Q: The target is Mini-ribonuclease 3 from Eubacteriales: MRNWQEMNALTLAYLGDAVYELWVRTHLLELGHEKVKELHKQAISYVRASTQAKVLHALLPDLNEIEQQIVMRGRNSKGGHPKNVDVLTYRHATAFESLIGYWHLSGQNSRMGWAFDQVDRMLLQERQAE

The starting design is a nanobody: QVQLVESGGGLVQPGGSLRLSCAASGRGSDLENFFYIAWFRQAPGQGLEAVATIDNLFDILYYADSVKGRFTISRDNSKNTLYLQMNSLRAEDTAVYYCAANYMVNGPFKYWGQGTLVTVSS

This is the structural model for those sequences.
């Protein structure tokens, strides 16, 4: 059995991005969106760095020690960031994706489900602040 | 296992300066990867006081009011060392100084050094 908690943080985020995207597309279909163009438009709110960062911040108090170590390594990784995104926001989004990659590889579906339940809540908060 | 070792304490005149170091070692000891790293102090007969803290998640520095403007906390990742630069020292700064680190958002600091004594006296 591999020790996934020690895997490179950017590698975890690489996988976590795909796992999160799969969940987002599945979730939007479950909500009743059926046209590809509309699915794509709706998914943007879910996957943007600011949403991912805010979800991570909401999760922080309930993370265990290993999860917190994963977050910090993802936050401190040296990946490039888009110029139109605040560096700290991008680093926190990367940390969120690292955590998802870790949960997926370690089979912790209940932990991922709990985290994903926060996403719609954060989107409501984001829209109210606009 | 994470080990923290302080150094740099000693006897100094009022108005003087000292620089404390805290070297971290062991598996999982990278100081940048803790949520919080901090200096605490305990004067004789007194409780433990947080002197300066780095919040590594948000890149925020916190200082006790009693040291603000005189003390500076910093971290050197290449040496895995936390520093406390203490300037304009006063008799009231006499204490054992402890380095501490914590992964947890909530709860007490998990990792502690053995302490280094700073005495400010004429």

How does it sit on the target?

A: The structures, and whether a mutation helps or harms binding, are computed rather than measured. Numbering is sequential along each chain, with no antibody scheme.

The binder's Phe35, Leu57, Phe58 and Val105 cover a patch that includes target Leu60, Met72 and His92. Binder Glu32 and Asn33 hydrogen-bond to target Asn76, while binder Tyr103 and Met104 lie against target Glu65. Salt bridges join binder Arg27, Asp59 and Lys110 to target Glu6, Arg75 and Glu65, respectively.

Q: The first mutant changes the binder's Leu57 to Phe and Met104 to Phe. How would you characterise its binding?

A: Leu57, in CDR2, touches target Leu60, Met72 and His92, with backbone hydrogen bonds to Arg75 and His92. Met104, in CDR3, touches target Glu65 and has a backbone hydrogen bond to Gln68. Predicted binding improves, making this the running best. Phe57 keeps the old contacts and adds target Leu56, His57 and Val71, so the ring probably fills this largely hydrophobic patch better. Phe104 meets target Asn64 and Glu65 but loses the Gln68 bond. This mutant alone cannot separate the two effects.

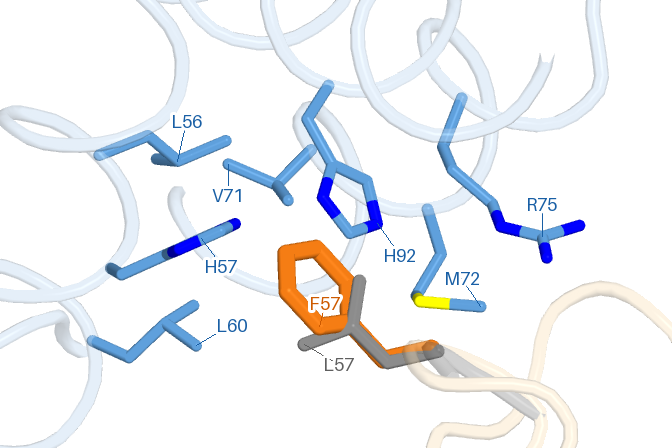
Leu57 to Phe, with the old side chain gray, the new one orange, and target residues including Leu56, Leu60, Val71 and Met72 blue. Each close-up shows one of several predicted models, with close polar atoms joined by dashes; the text follows the consensus of the predictions, so the two can differ.

Q: How does Phe58 to Tyr rank against the running best?

A: Phe58, in CDR2, rests on target His57, Leu60 and His92. The mutant is predicted to be about level, so Phe58 stays. Tyrosine keeps both histidine contacts, though not Leu60, suggesting that the ring matters and a hydroxyl is tolerated.

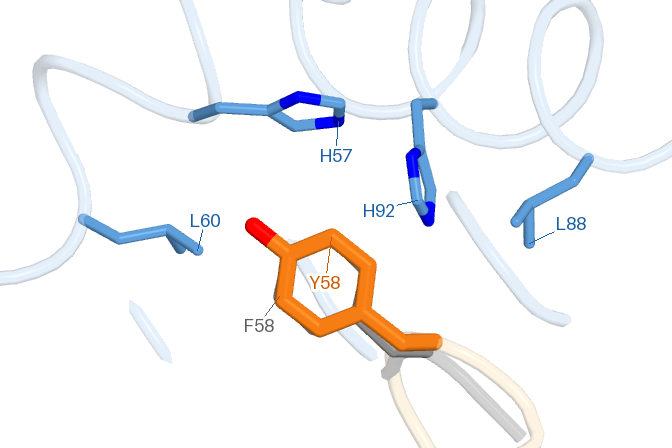
Phe58 to Tyr, with target His57, Leu60, Leu88 and His92.

Q: Would I be glad or sorry to order Phe57 to Leu?

A: Phe57 sits among target Leu56, His57, Leu60, Val71, Met72 and His92. Probably sorry: predicted binding is far worse, and no reliable pose emerges. This reversal isolates position 57 and supports the value of the larger ring, at least alongside Phe104.

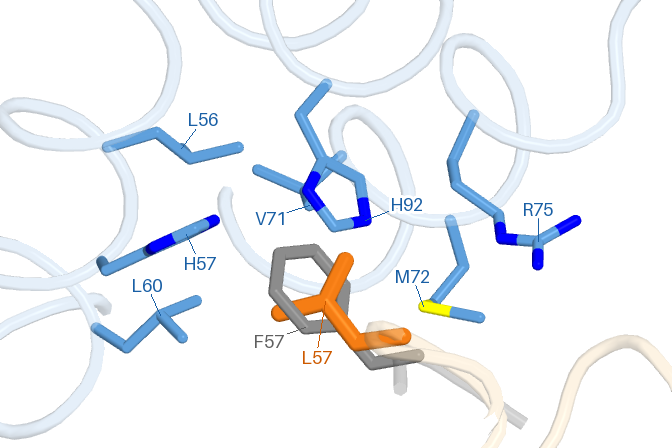
Phe57 to Leu, with target Leu56, Leu60, Val71, Met72 and His92.

Q: What happens with Asn33 to Tyr plus Phe58 to Leu?

A: Asn33, in CDR1, hydrogen-bonds to target Asn76, and Phe58 touches target His57, Leu60 and His92. Modelled binding is greatly impaired, and the binder cannot be placed with confidence. Added bulk at 33 or the missing ring at 58 could be responsible.

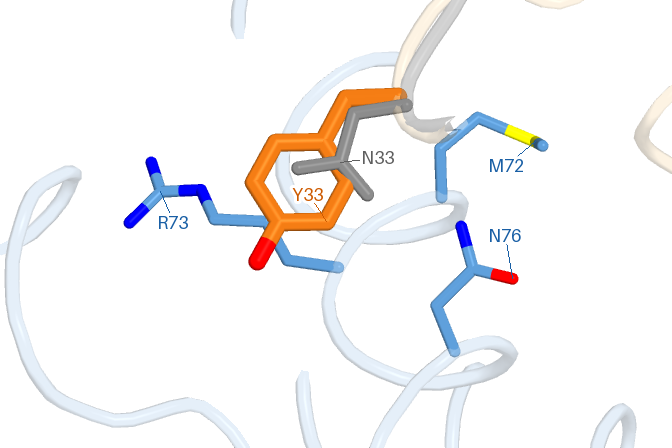
Asn33 to Tyr, with target Met72, Arg73 and Asn76.

Q: Where does Asn33 to Asp with Phe35 to Val rank?

A: Asn33 bonds to target Asn76, while Phe35, also in CDR1, lies on target Leu60, Gln68 and Met72. The prediction puts it far below the running best, with no dependable pose. The new charge, the smaller hydrophobic side chain or both may be at fault.

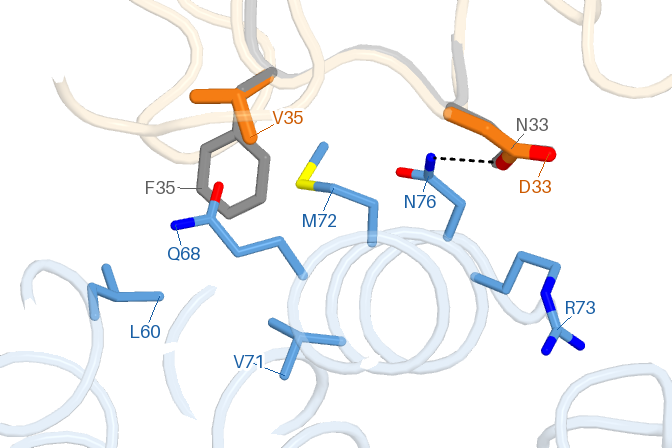
Phe35 to Val and Asn33 to Asp, with target Leu60, Gln68, Met72 and Asn76.

Q: Is Gly28 to Asn an order I'd welcome or regret?

A: Gly28, in CDR1, has no consistent target contact. You would likely welcome it: predicted binding improves, and it becomes the running best. Asn28 only grazes target Gln69, while binder Phe104 gains a backbone hydrogen bond to target Gln68. So light a touch explains little, though replacing a flexible glycine may steady the loop.

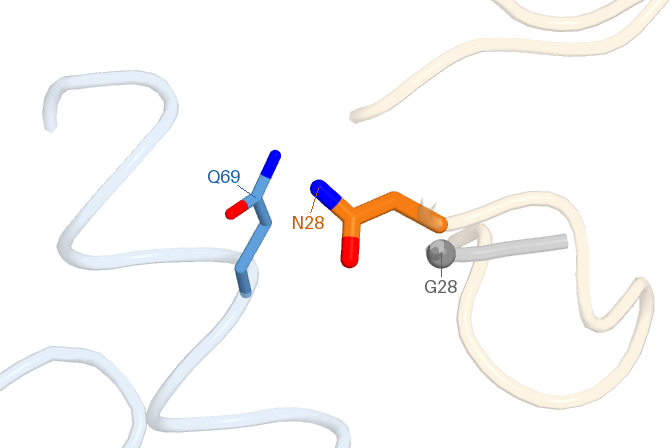
Gly28 to Asn, with target Gln69.

Q: How does binding respond to Phe58 to Glu?

A: Phe58 now touches target His57 and His92. Computed binding is severely impaired, and the pose is uncertain. A flexible, charged side chain probably cannot replace a flat ring against those histidines.

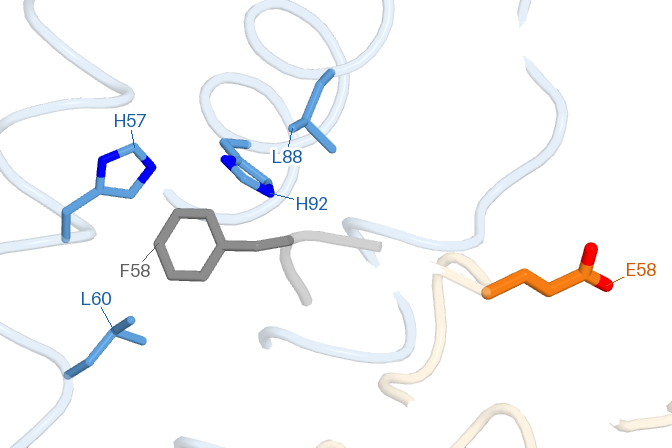
Phe58 to Glu, laid onto the earlier design's pose, with target His57, Leu60, Leu88 and His92.

Q: How does Asn56 to Tyr compare with the running best?

A: Asn56, in CDR2, has a backbone hydrogen bond to target Arg75. The mutant ranks far lower in predicted binding. There is no trustworthy pose to explain why, but a large ring might crowd the loop carrying binder Phe57 and Phe58.

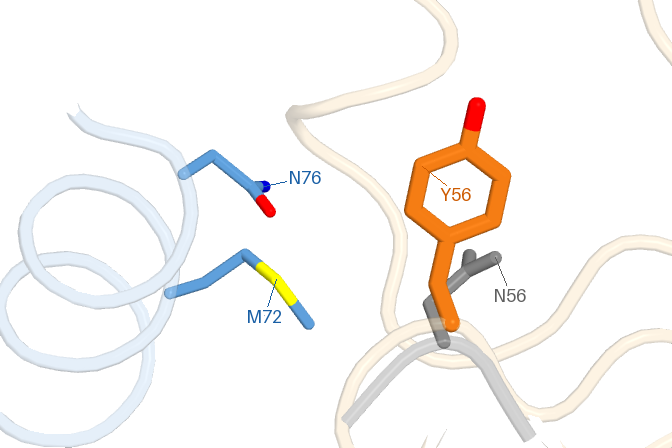
Asn56 to Tyr, with target Met72 and Asn76.

Q: Would I be glad or sorry to order Tyr103 to Phe?

A: Tyr103, in CDR3, lies against target Glu65, Gln68 and Gln69. Probably sorry, as binding is expected to be far worse. Phe103 keeps only the Gln69 contact, and binder Phe104 loses its bond to target Gln68. Only a hydroxyl is removed, so that group may help seat the ring on this polar surface.

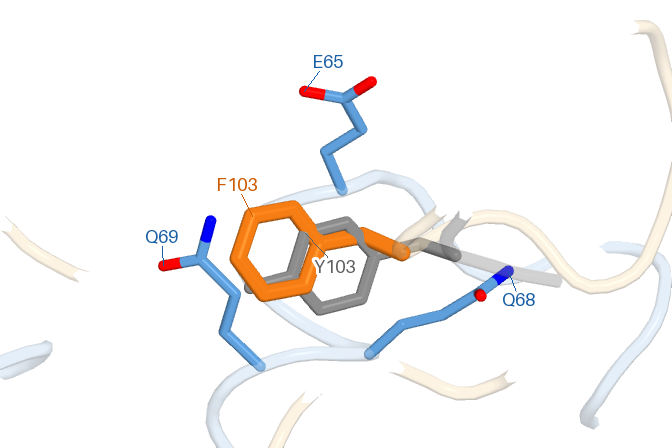
Tyr103 to Phe, with target Glu65, Gln68 and Gln69.

Q: What does Asn33 to Asp do by itself?

A: Asn33 hydrogen-bonds to target Asn76. Predicted binding is greatly impaired. Asp33 still bonds to that residue, although binder Phe104 loses its bond to target Gln68. The contacts hardly explain so large a drop; partly burying a negative charge may be costly.

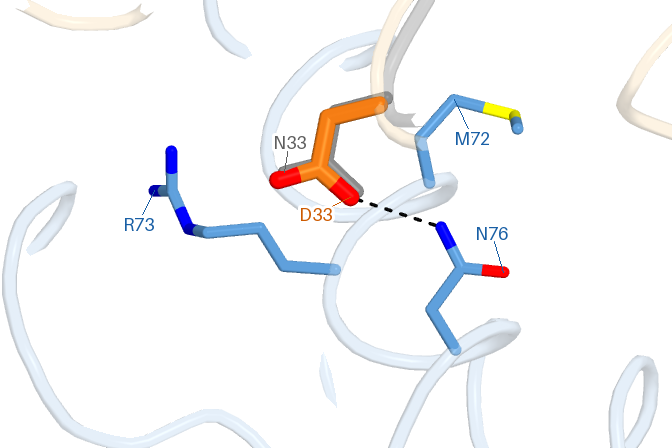
Asn33 to Asp, with target Met72, Arg73 and Asn76.

Q: Where would you place Glu32 to His with Asn33 to Ser?

A: Both CDR1 residues hydrogen-bond to target Asn76, Glu32 through a backbone bond. The mutant is computed to fall far below the running best. His32 keeps that bond and adds another, while Ser33 merely brushes target Met72 and Asn76. Serine may be too short to stand in for asparagine, but neither mutation is isolated.

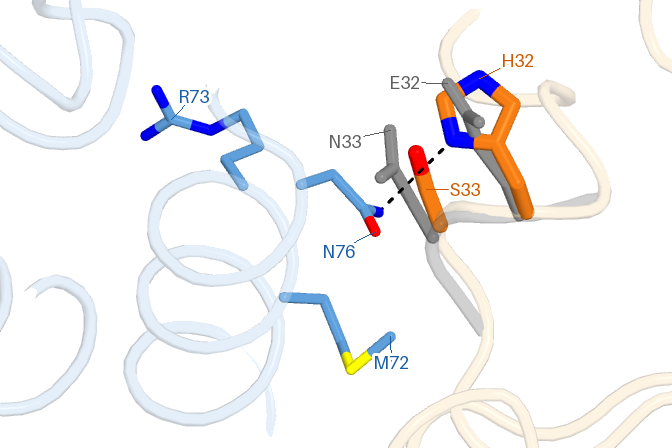
Glu32 to His and Asn33 to Ser, with target Met72, Arg73 and Asn76.

Q: Would I welcome or regret Phe35 to Lys?

A: Phe35 touches target Leu60, Gln68 and Met72. You would probably regret it, since predicted binding gets worse. Lys35 finds no lasting contact, and its charge likely suits the hydrophobic patch poorly. Binder Asn33 picks up target Met72, and binder Phe104 reaches target Val71 and Met72, apparently without making up the loss.

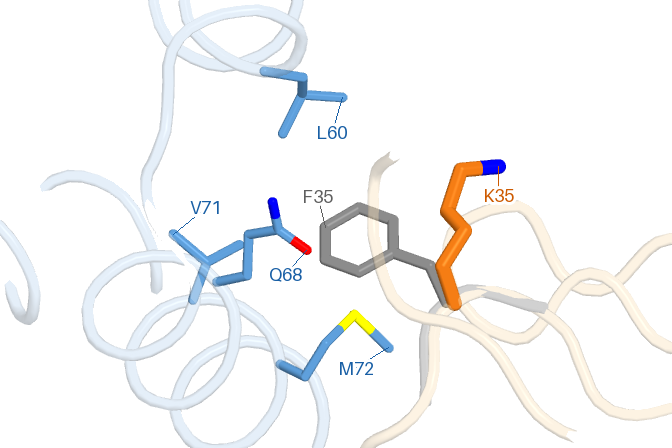
Phe35 to Lys, with target Leu60, Gln68, Val71 and Met72.

Q: How would you characterise Phe58 to Val?

A: Phe58 rests against target His57 and His92. Modelled binding is impaired. Val58 only skims target Leu88 and His92, which suggests that being hydrophobic is not enough without the ring's reach.

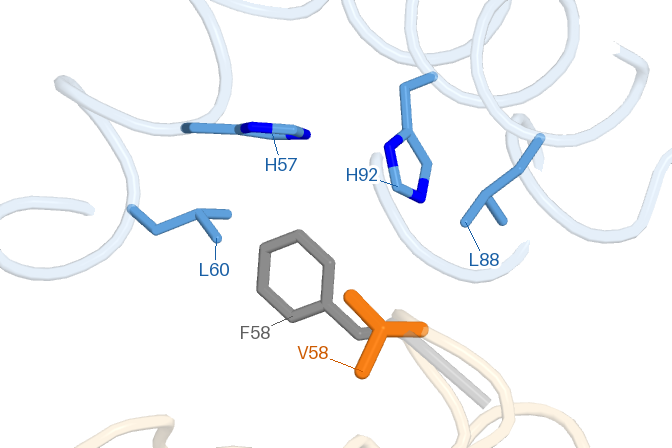
Phe58 to Val, with target His57, Leu60, Leu88 and His92.

Q: How does Phe58 to His with Tyr103 to Glu rank?

A: Phe58 meets target His57 and His92, and Tyr103 meets target Glu65, Gln68 and Gln69. It is predicted far below the running best, with no reliable placement. Glu103 might be repelled by target Glu65, and His58 offers a smaller, more polar ring, but their effects cannot be separated.

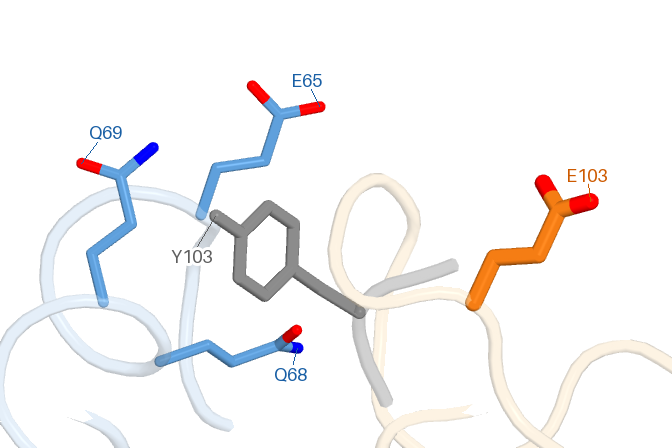
Tyr103 to Glu, with target Glu65, Gln68 and Gln69.

Q: Would I be glad or sorry to order Phe57 to Met with Phe58 to Ile?

A: Phe57 fills the patch around target Leu60, Val71 and Met72, and both rings touch target His57 and His92. Likely sorry: computed binding is far worse, and the pose is unresolved. Both replacements are hydrophobic, so aromatic shape probably matters at one or both positions.

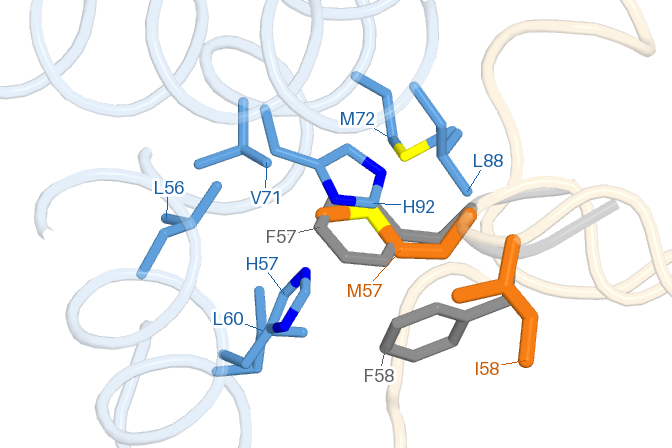
Phe57 to Met and Phe58 to Ile, with target His57, Leu60, Val71, Met72 and His92.

Q: What is the binding outcome of Tyr111 to Ile?

A: Tyr111, in CDR3, hydrogen-bonds to target Glu65 in the running best. Predicted binding is impaired. Ile111 has no stable contact, binder Lys110 loses its salt bridge to target Glu65, and binder Phe104 loses its bond to target Gln68. The tyrosine may help position the whole loop.

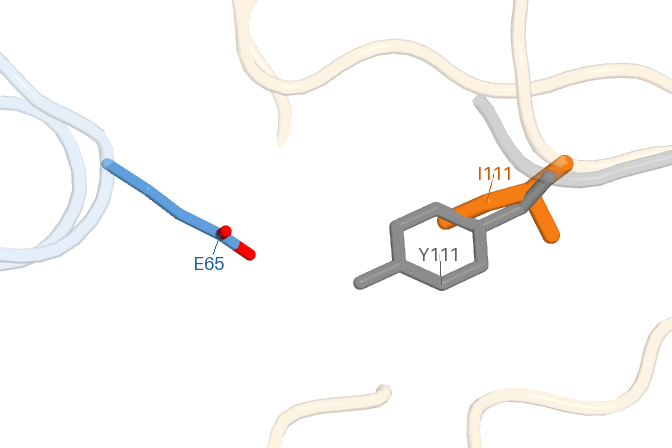
Tyr111 to Ile, with target Glu65.

Q: Where does Phe104 to Met rank?

A: Phe104 has a backbone hydrogen bond to target Gln68. The mutant is predicted to rank above the running best and replaces it. Met104, the starting residue, gives up that bond and settles against target Asn64 and Glu65. Its flexible chain may fit this polar edge better. The result also suggests that the Gln68 bond is dispensable and that Phe57 drives the first mutant's gain.

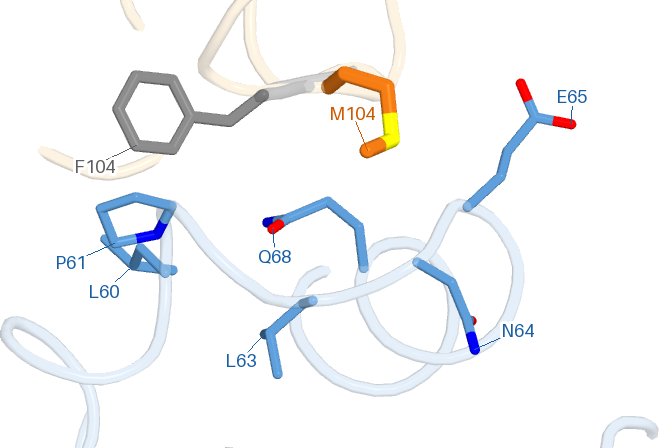
Phe104 to Met, with target Leu60, Asn64, Glu65 and Gln68.

Q: Which design is best overall?

A: This one: QVQLVESGGGLVQPGGSLRLSCAASGRNSDLENFFYIAWFRQAPGQGLEAVATIDNFFDILYYADSVKGRFTISRDNSKNTLYLQMNSLRAEDTAVYYCAANYMVNGPFKYWGQGTLVTVSS

It differs from the start by Gly28 to Asn and Leu57 to Phe. Its predicted binding is far better, and its interface is modelled with confidence.

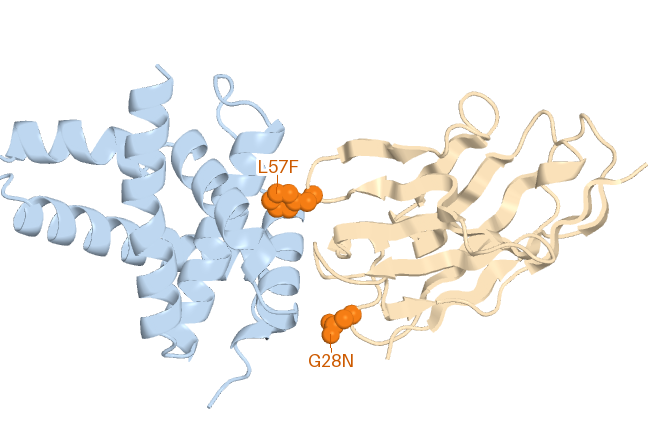
The whole final complex, with the target pale blue, the binder pale orange, and binder Asn28 and Phe57 as orange spheres.

Q: What does this target want from a binder?

A: The predictions favor an aromatic centre. Binder Phe57 fills the patch around target Leu56, Leu60, Val71 and Met72, Phe or Tyr at 58 lies against target His57 and His92, and binder Phe35 and Val105 cover target Leu60.

Around that centre, they favor particular polar side chains: neutral Asn33 for target Asn76, Tyr103 with its hydroxyl beside target Glu65 and Gln69, and Asn28, Asn56 and Tyr111, which may support the binder's loops. Met is preferred to Phe at 104. The salt bridges from binder Arg27, Asp59 and Lys110 persist, though no mutant changes those residues.

The predictions argue against non-aromatic replacements at binder positions 57 and 58, a negative charge at 33 or 58, lysine at 35, a bulky ring at 56, and giving up the tyrosine at 103 or 111.